# Side chains at a minibinder's interface with a helix-turn-helix regulator

The starting design is a helical minibinder of 84 residues, and the modelling cannot say with confidence how it sits on its target, a helix-turn-helix transcriptional regulator from Actinomycetes. Every structure and outcome here is computed, and none rests on a binding measurement.

Target sequence: MLRAMHAAPGRPWTLASLADTAGVSRSTLADRFVKVVGKPPLTYLKDWRMTLAADLLAESTSTVAAVAHQVGYADAFGFSTAFKRFHGVNPTECRTSCRT

Starting design: SRALRNYAKGQVKQLERLVKELKKKLKKAKGDTAEQIKKLIKEAKKFIKEQKKVFKEKGTMSRKEFDAFDKRVDALEDAIAKFA

Computed backbone of the complex, before any changes:
Amino acid sequence: MLRAMHAAPGRPWTLASLADTAGVSRSTLADRFVKVVGKPPLTYLKDWRMTLAADLLAESTSTVAAVAHQVGYADAFGFSTAFKRFHGVNPTECRTSCRT
Amino acid sequence: SRALRNYAKGQVKQLERLVKELKKKLKKAKGDTAEQIKKLIKEAKKFIKEQKKVFKEKGTMSRKEFDAFDKRVDALEDAIAKFA
């Protein structure tokens, strides 16, 4: 379940598609996720997307737009806004300050 | 990257919370269930100790290292979920 989100962060995951992938009902998925992970599944996905985005910016030469697309954002503006809210810096700043 | 290492540290903190909850359940557990919970607590605490040492020694975590870490965390969380 977590590994599916970690491996395919750009996929348009829903509660239904996550539950289907895990082979459980939606209620079972949500219940297990909150009890074990401590946050809702789609909130967890957003947090992972922001973490992976920072890693991609630090470890590659991909453009901000390419990174946004890889982690499931349709546009770079929405991605950059969410990124800054999550990390405290914009994606361009992260590339220079997040390296190593 | 540092981002992956910081994320992994957060997962270890969450495992620590889950161990505390398991200890509470152990107090109320019976027979075979109590033995399973004891074993799981021991395994989780060993993993947590190992990872804290790694975090002290390294400021970053590669994607390959994270994937190996994640597999171990996923296994522990799945086992803990049986008693939640």

Each step makes one change to the incumbent, the best design so far, and ranks the variant against it.

## The binder's first and third helices

Step 1. Before L4H goes on the order sheet, is it predicted to hurt binding?

Result: Yes, predicted binding suffers, and Leu4 stays. Neither design has a reliable pose, so contacts cannot explain the loss. This site on the binder's first helix may prefer a hydrophobic side chain to a polar ring.

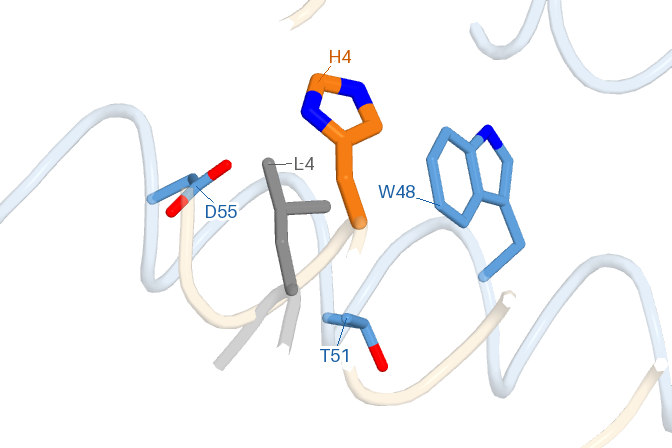
L4H, with the old side chain in gray, the new one in orange and target Trp48, Thr51 and Asp55 in blue. Only one of the repeated predictions is pictured each time, with dashes for its possible hydrogen bonds; some don't hold up in repeat predictions, and the text doesn't count them.

Step 2. Relative to the incumbent, is the F66M variant modelled as a tighter or a looser binder?

Result: Looser, in the model, so Phe66 is kept. A flexible thioether replaces a rigid ring on the binder's third helix, but with both placements uncertain, no particular contact can be blamed.

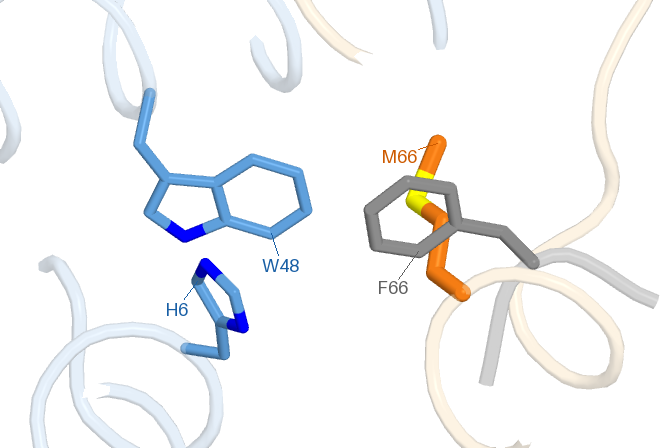
F66M, shown with target His6 and Trp48.

Step 3. Does A3V improve predicted recognition of the target?

Result: No, predicted recognition worsens, and Ala3 remains. Neither version docks convincingly. Valine branches close to the backbone and suits a helix less well than alanine, which might unsettle the start of the binder's first helix.

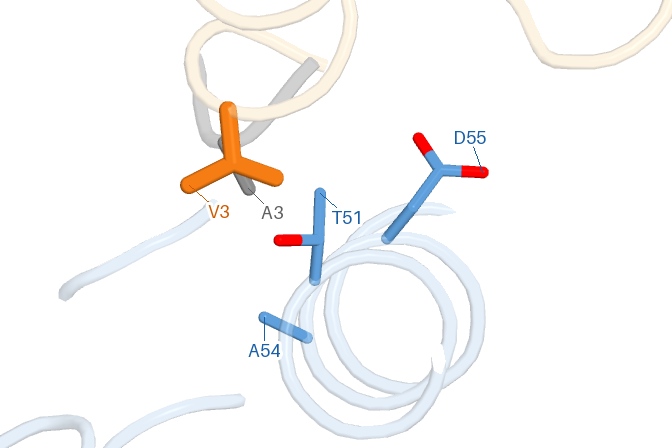
A3V, shown with target Thr51, Ala54 and Asp55.

Step 4. Should R2S be expected to hurt binding?

Result: No, it is essentially neutral in the prediction, and the incumbent stands. The binder's first helix gives up a long, positively charged side chain for a small hydroxyl, and the pose stays unresolved.

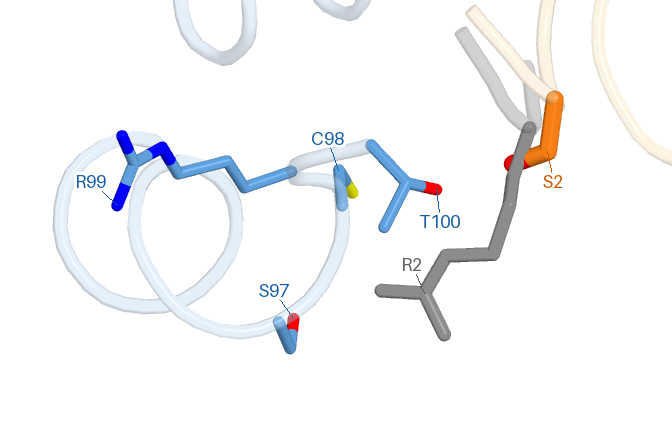
R2S, shown with target Ser97, Cys98, Arg99 and Thr100.

Step 5. Is the Q14F variant predicted to bind more tightly or more loosely than the incumbent?

Result: Neither; computed affinity is about the same, so Gln14 stays. Unlike the incumbent, the variant takes a defined pose, with its new first-helix ring against target Leu2, Val36 and Val37. These hydrophobic partners suit phenylalanine, yet a plausible contact need not raise a design's rank.

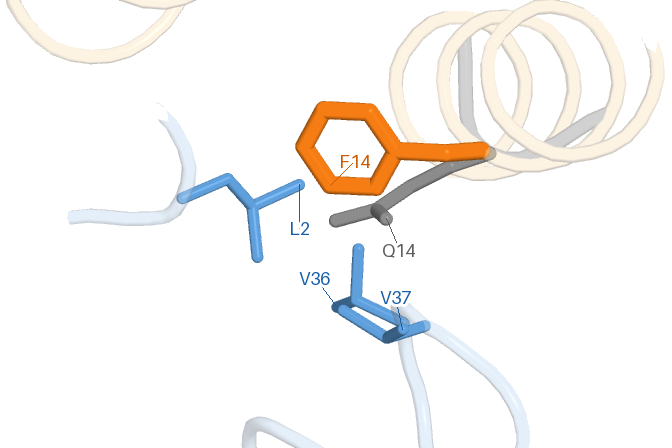
Q14F, with the old binder laid onto the new pose beside target Leu2, Val36 and Val37.

Step 6. Does Y7Q confer better recognition in the model?

Result: No, modelled recognition worsens, and Tyr7 is retained. There is no trustworthy placement before or after. Glutamine can still form hydrogen bonds, so the binder's first helix probably misses the aromatic ring.

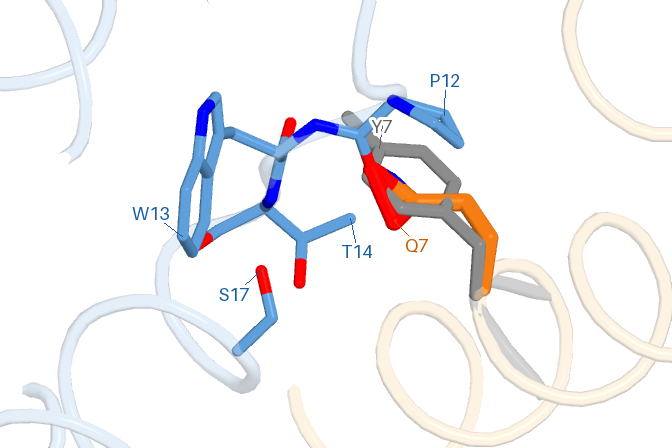
Y7Q, with the old binder laid onto the new pose beside target Pro12, Trp13, Thr14 and Ser17.

Step 7. Before R2T is ordered, do the predictions say it harms binding?

Result: No, predicted binding is about level, and Arg2 stays. This variant can be placed on the target, but binder Thr2 only grazes target Thr100. Together with the serine result, that suggests position 2 contributes little.

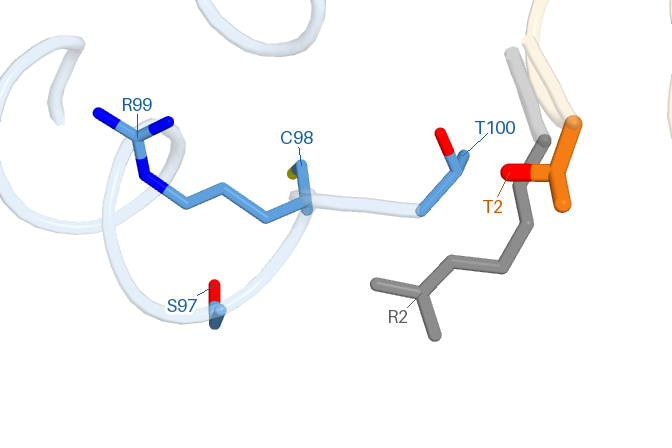
R2T, shown with target Ser97, Cys98, Arg99 and Thr100.

Step 8. Against the incumbent, is F66V computed to be tighter or looser?

Result: Looser, by computation, and the starting design remains the incumbent. Valine is smaller than phenylalanine and less comfortable in a helix, but without a dependable pose for either design the cause stays open.

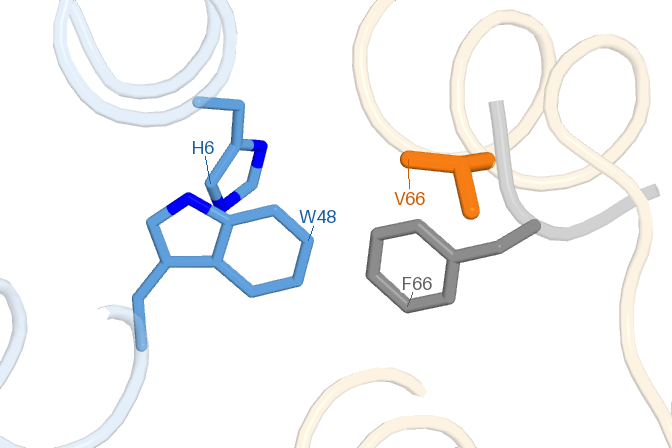
F66V, shown with target His6 and Trp48.

## Around the target's His6 and Trp48

Step 9. Is D70M predicted to improve recognition of the target?

Result: Yes, predicted recognition improves greatly, and D70M is carried forward. With aspartate at this third-helix site the binder has no settled position; with methionine it has one, and Met70 rests against target His6. Burying a carboxylate means stripping away tightly held water, so the gain may come as much from removing the charge as from adding a contact.

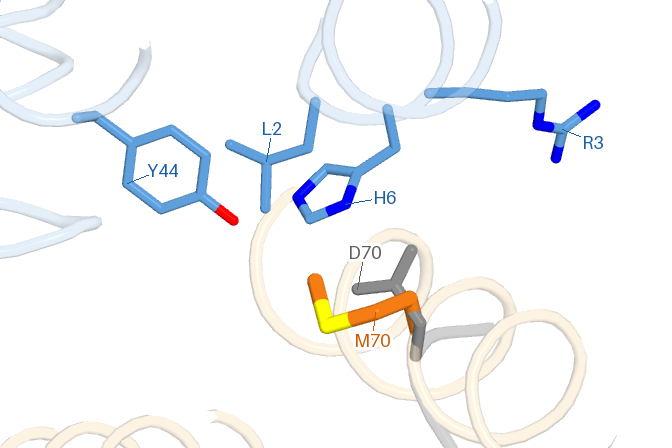
D70M, shown with target Leu2, Arg3, His6 and Tyr44.

Step 10. Would R63N be expected to hurt binding?

Result: Yes, predicted binding suffers badly, and Arg63 stays. In the incumbent, this third-helix arginine donates a hydrogen bond to the backbone of target His6. With asparagine the whole pose becomes uncertain, perhaps because a short, neutral amide lacks the reach or charge the site needs.

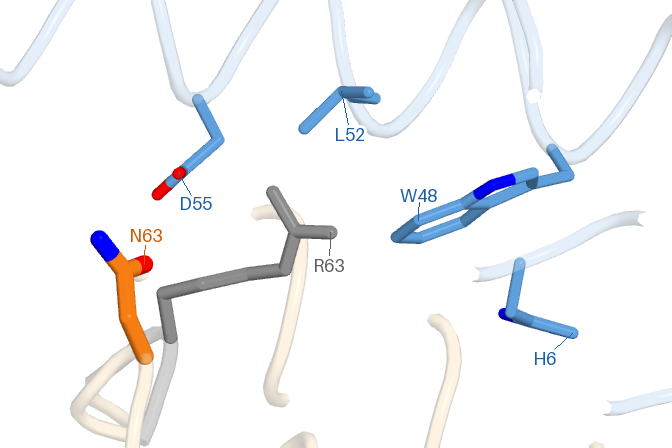
R63N, with the variant laid onto the earlier design's pose beside target His6, Trp48, Leu52 and Asp55.

Step 11. Is the M70H variant a tighter or a looser binder in the model?

Result: Neither; modelled affinity roughly matches the incumbent's, and Met70 is kept. Binder His70 preserves the contact with target His6, adds a hydrogen bond to it and also touches target Leu2. The site seems to accept quite different side chains that are largely uncharged, and the cost of desolvating the ring may offset its extra bond.

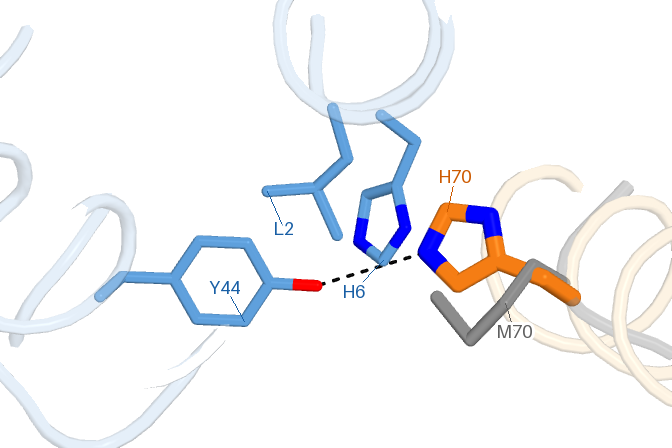
M70H, shown with target Leu2, His6 and Tyr44.

Step 12. Does R63K confer improved recognition, as computed?

Result: No; computed recognition is essentially unaffected, so Arg63 remains. Binder Lys63 gives up the hydrogen bond to the backbone of target His6 and lies against target Trp48 instead. That bond therefore looks replaceable. What lysine and arginine share, and asparagine lacks, is length and positive charge.

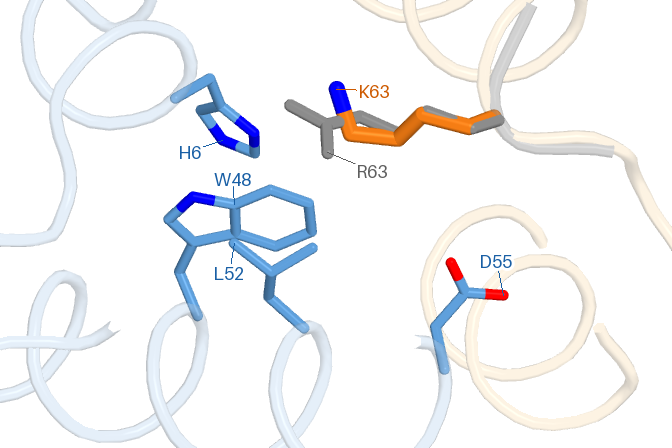
R63K, shown with target His6, Trp48, Leu52 and Asp55.

Step 13. Before Y7K joins the order sheet, is it predicted to damage binding?

Result: Yes, predicted binding falls sharply, and Tyr7 stays. This binder tyrosine nestles among target His6, Tyr44, Trp48 and Thr51 and hydrogen-bonds to Tyr44, whereas the lysine variant cannot be placed reliably. A flexible, charged chain is probably a poor substitute for a flat ring in such aromatic surroundings, consistent with the glutamine result.

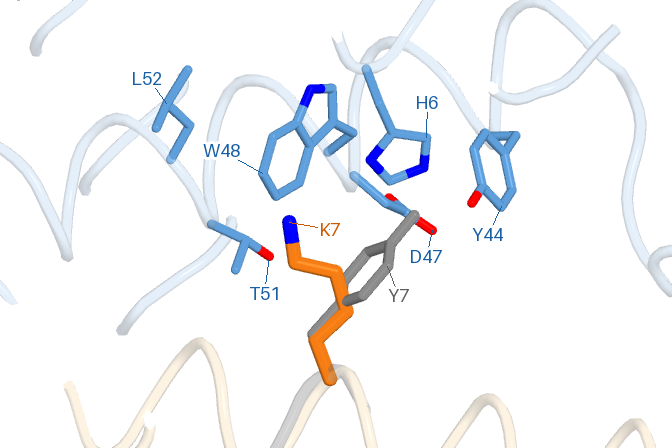
Y7K, with the variant laid onto the earlier design's pose beside target His6, Tyr44, Trp48 and Thr51.

## The target's Leu2 patch and its aromatic neighbours

Step 14. Relative to the incumbent, is E77Y predicted to be tighter or looser?

Result: Much tighter, in the prediction, and E77Y joins D70M in the incumbent. On the binder's third helix, Glu77 touches only target Val36, while Tyr77 spreads across target Leu2, Val36 and Val37. A broad ring plausibly covers this hydrophobic patch better than a carboxylate can. Its neighbours gain too: binder Asp74 now leans on target Leu2, and binder Asp78 hydrogen-bonds to the backbone of target Met1.

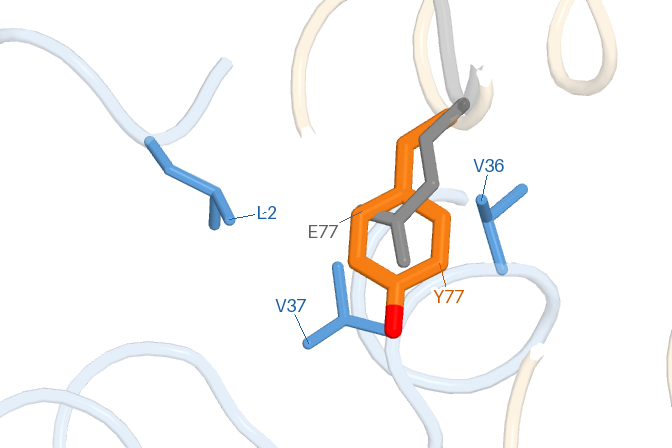
E77Y, shown with target Leu2, Val36 and Val37.

Step 15. Does F66A give better modelled recognition of the target?

Result: No; modelled recognition is about the same, and Phe66 stays. The binder's ring contacts target His6 and Trp48, whereas alanine makes no lasting contact. Gains elsewhere may compensate: binder Tyr7 hydrogen-bonds to target His6, binder Arg63 meets target Leu52, and binder Met70 reaches target Leu2. Methionine and valine at position 66 are judged in the starting design, so their losses are not directly comparable.

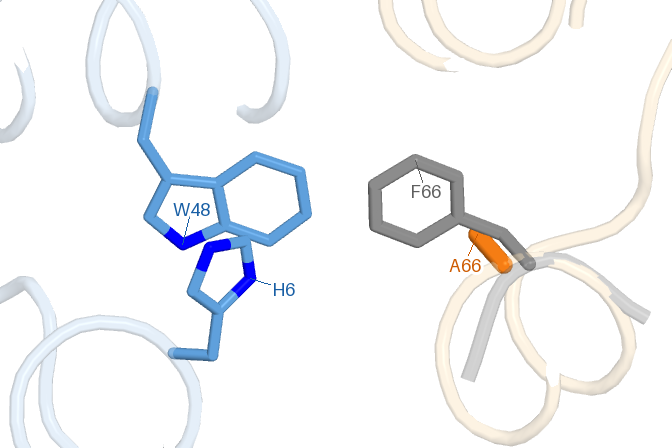
F66A, shown with target His6 and Trp48.

Step 16. Is D74V expected to hurt binding?

Result: Yes, predicted binding suffers heavily, so Asp74 is kept. This third-helix aspartate hydrogen-bonds to the backbone of target Met1 and Leu2. Valine touches target Leu2 and Arg3, but its side chain cannot make those bonds, and the link from binder Asp78 to target Met1 disappears as well. Nonpolar contact apparently cannot replace this polar anchor.

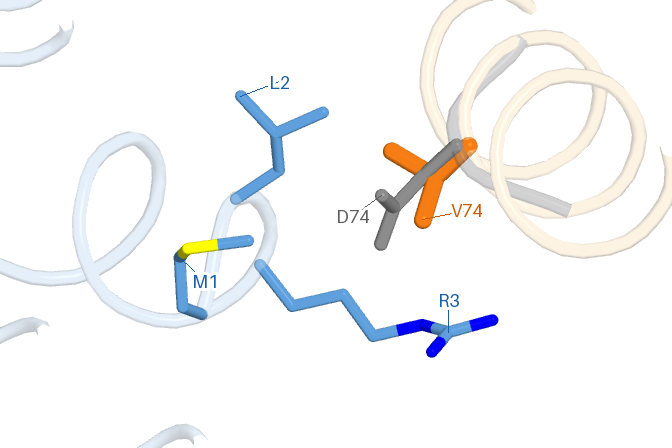
D74V, shown with target Met1, Leu2 and Arg3.

Step 17. Is the Y7F variant computed to bind more tightly or more loosely than the incumbent?

Result: More tightly, by computation, and Y7F is carried forward. Binder Phe7 keeps the tyrosine's contacts with target His6, Tyr44, Asp47, Trp48 and Thr51, losing only the hydrogen bond to Tyr44. The ring seems to do the work, and the hydroxyl may cost more to bury than its bond repays.

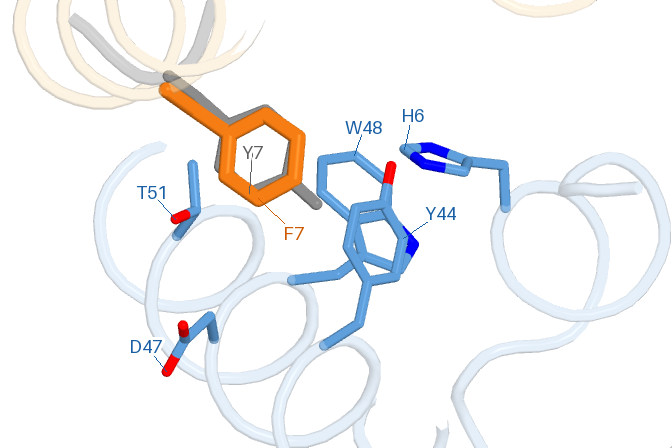
Y7F, shown with target His6, Tyr44, Asp47, Trp48 and Thr51.

## The whole interface

The best design in the series combines Y7F, D70M and E77Y. It ranks far above the start, and its interface is predicted with confidence.

Final design: SRALRNFAKGQVKQLERLVKELKKKLKKAKGDTAEQIKKLIKEAKKFIKEQKKVFKEKGTMSRKEFDAFMKRVDALYDAIAKFA

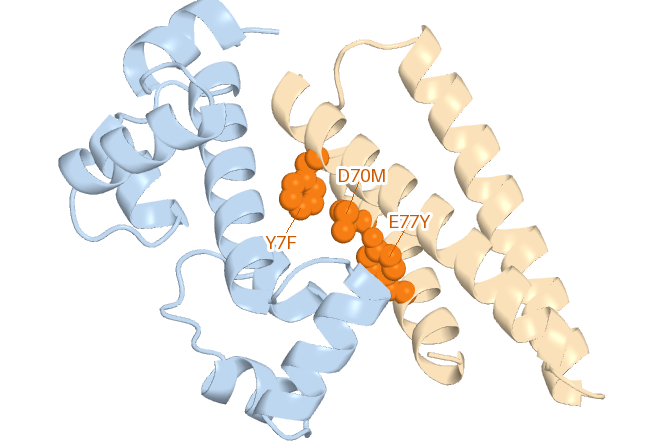
The final complex, with the target in pale blue, the binder in pale orange and the side chains that differ from the start as orange spheres.

The predictions favor a binder that brings an aromatic ring to each of two target surfaces. At binder position 7, facing target His6, Tyr44 and Trp48, phenylalanine outranks tyrosine, while glutamine and lysine lose ground. At binder position 77, tyrosine suits target Leu2, Val36 and Val37 far better than glutamate does.

Along the binder's third helix, they favor methionine or histidine at position 70, a long, positive side chain at 63 rather than asparagine, and aspartate at 74, which joins binder Asp78 in holding the target's backbone. Position 66 is less clear: nothing tried beats phenylalanine, though alanine matches it in an improved design.

Near the start of the binder, they favor keeping Ala3 and Leu4, the latter lying against target Trp48 and Asp55 in the final pose. Binder positions 2 and 14 tolerate the changes tried.

Above all, the predictions favor judging each acidic side chain by what it faces: avoid one at binder positions 70 and 77, where it would meet a ring or a hydrophobic patch, and keep the one at 74, where the target's backbone offers it hydrogen bonds.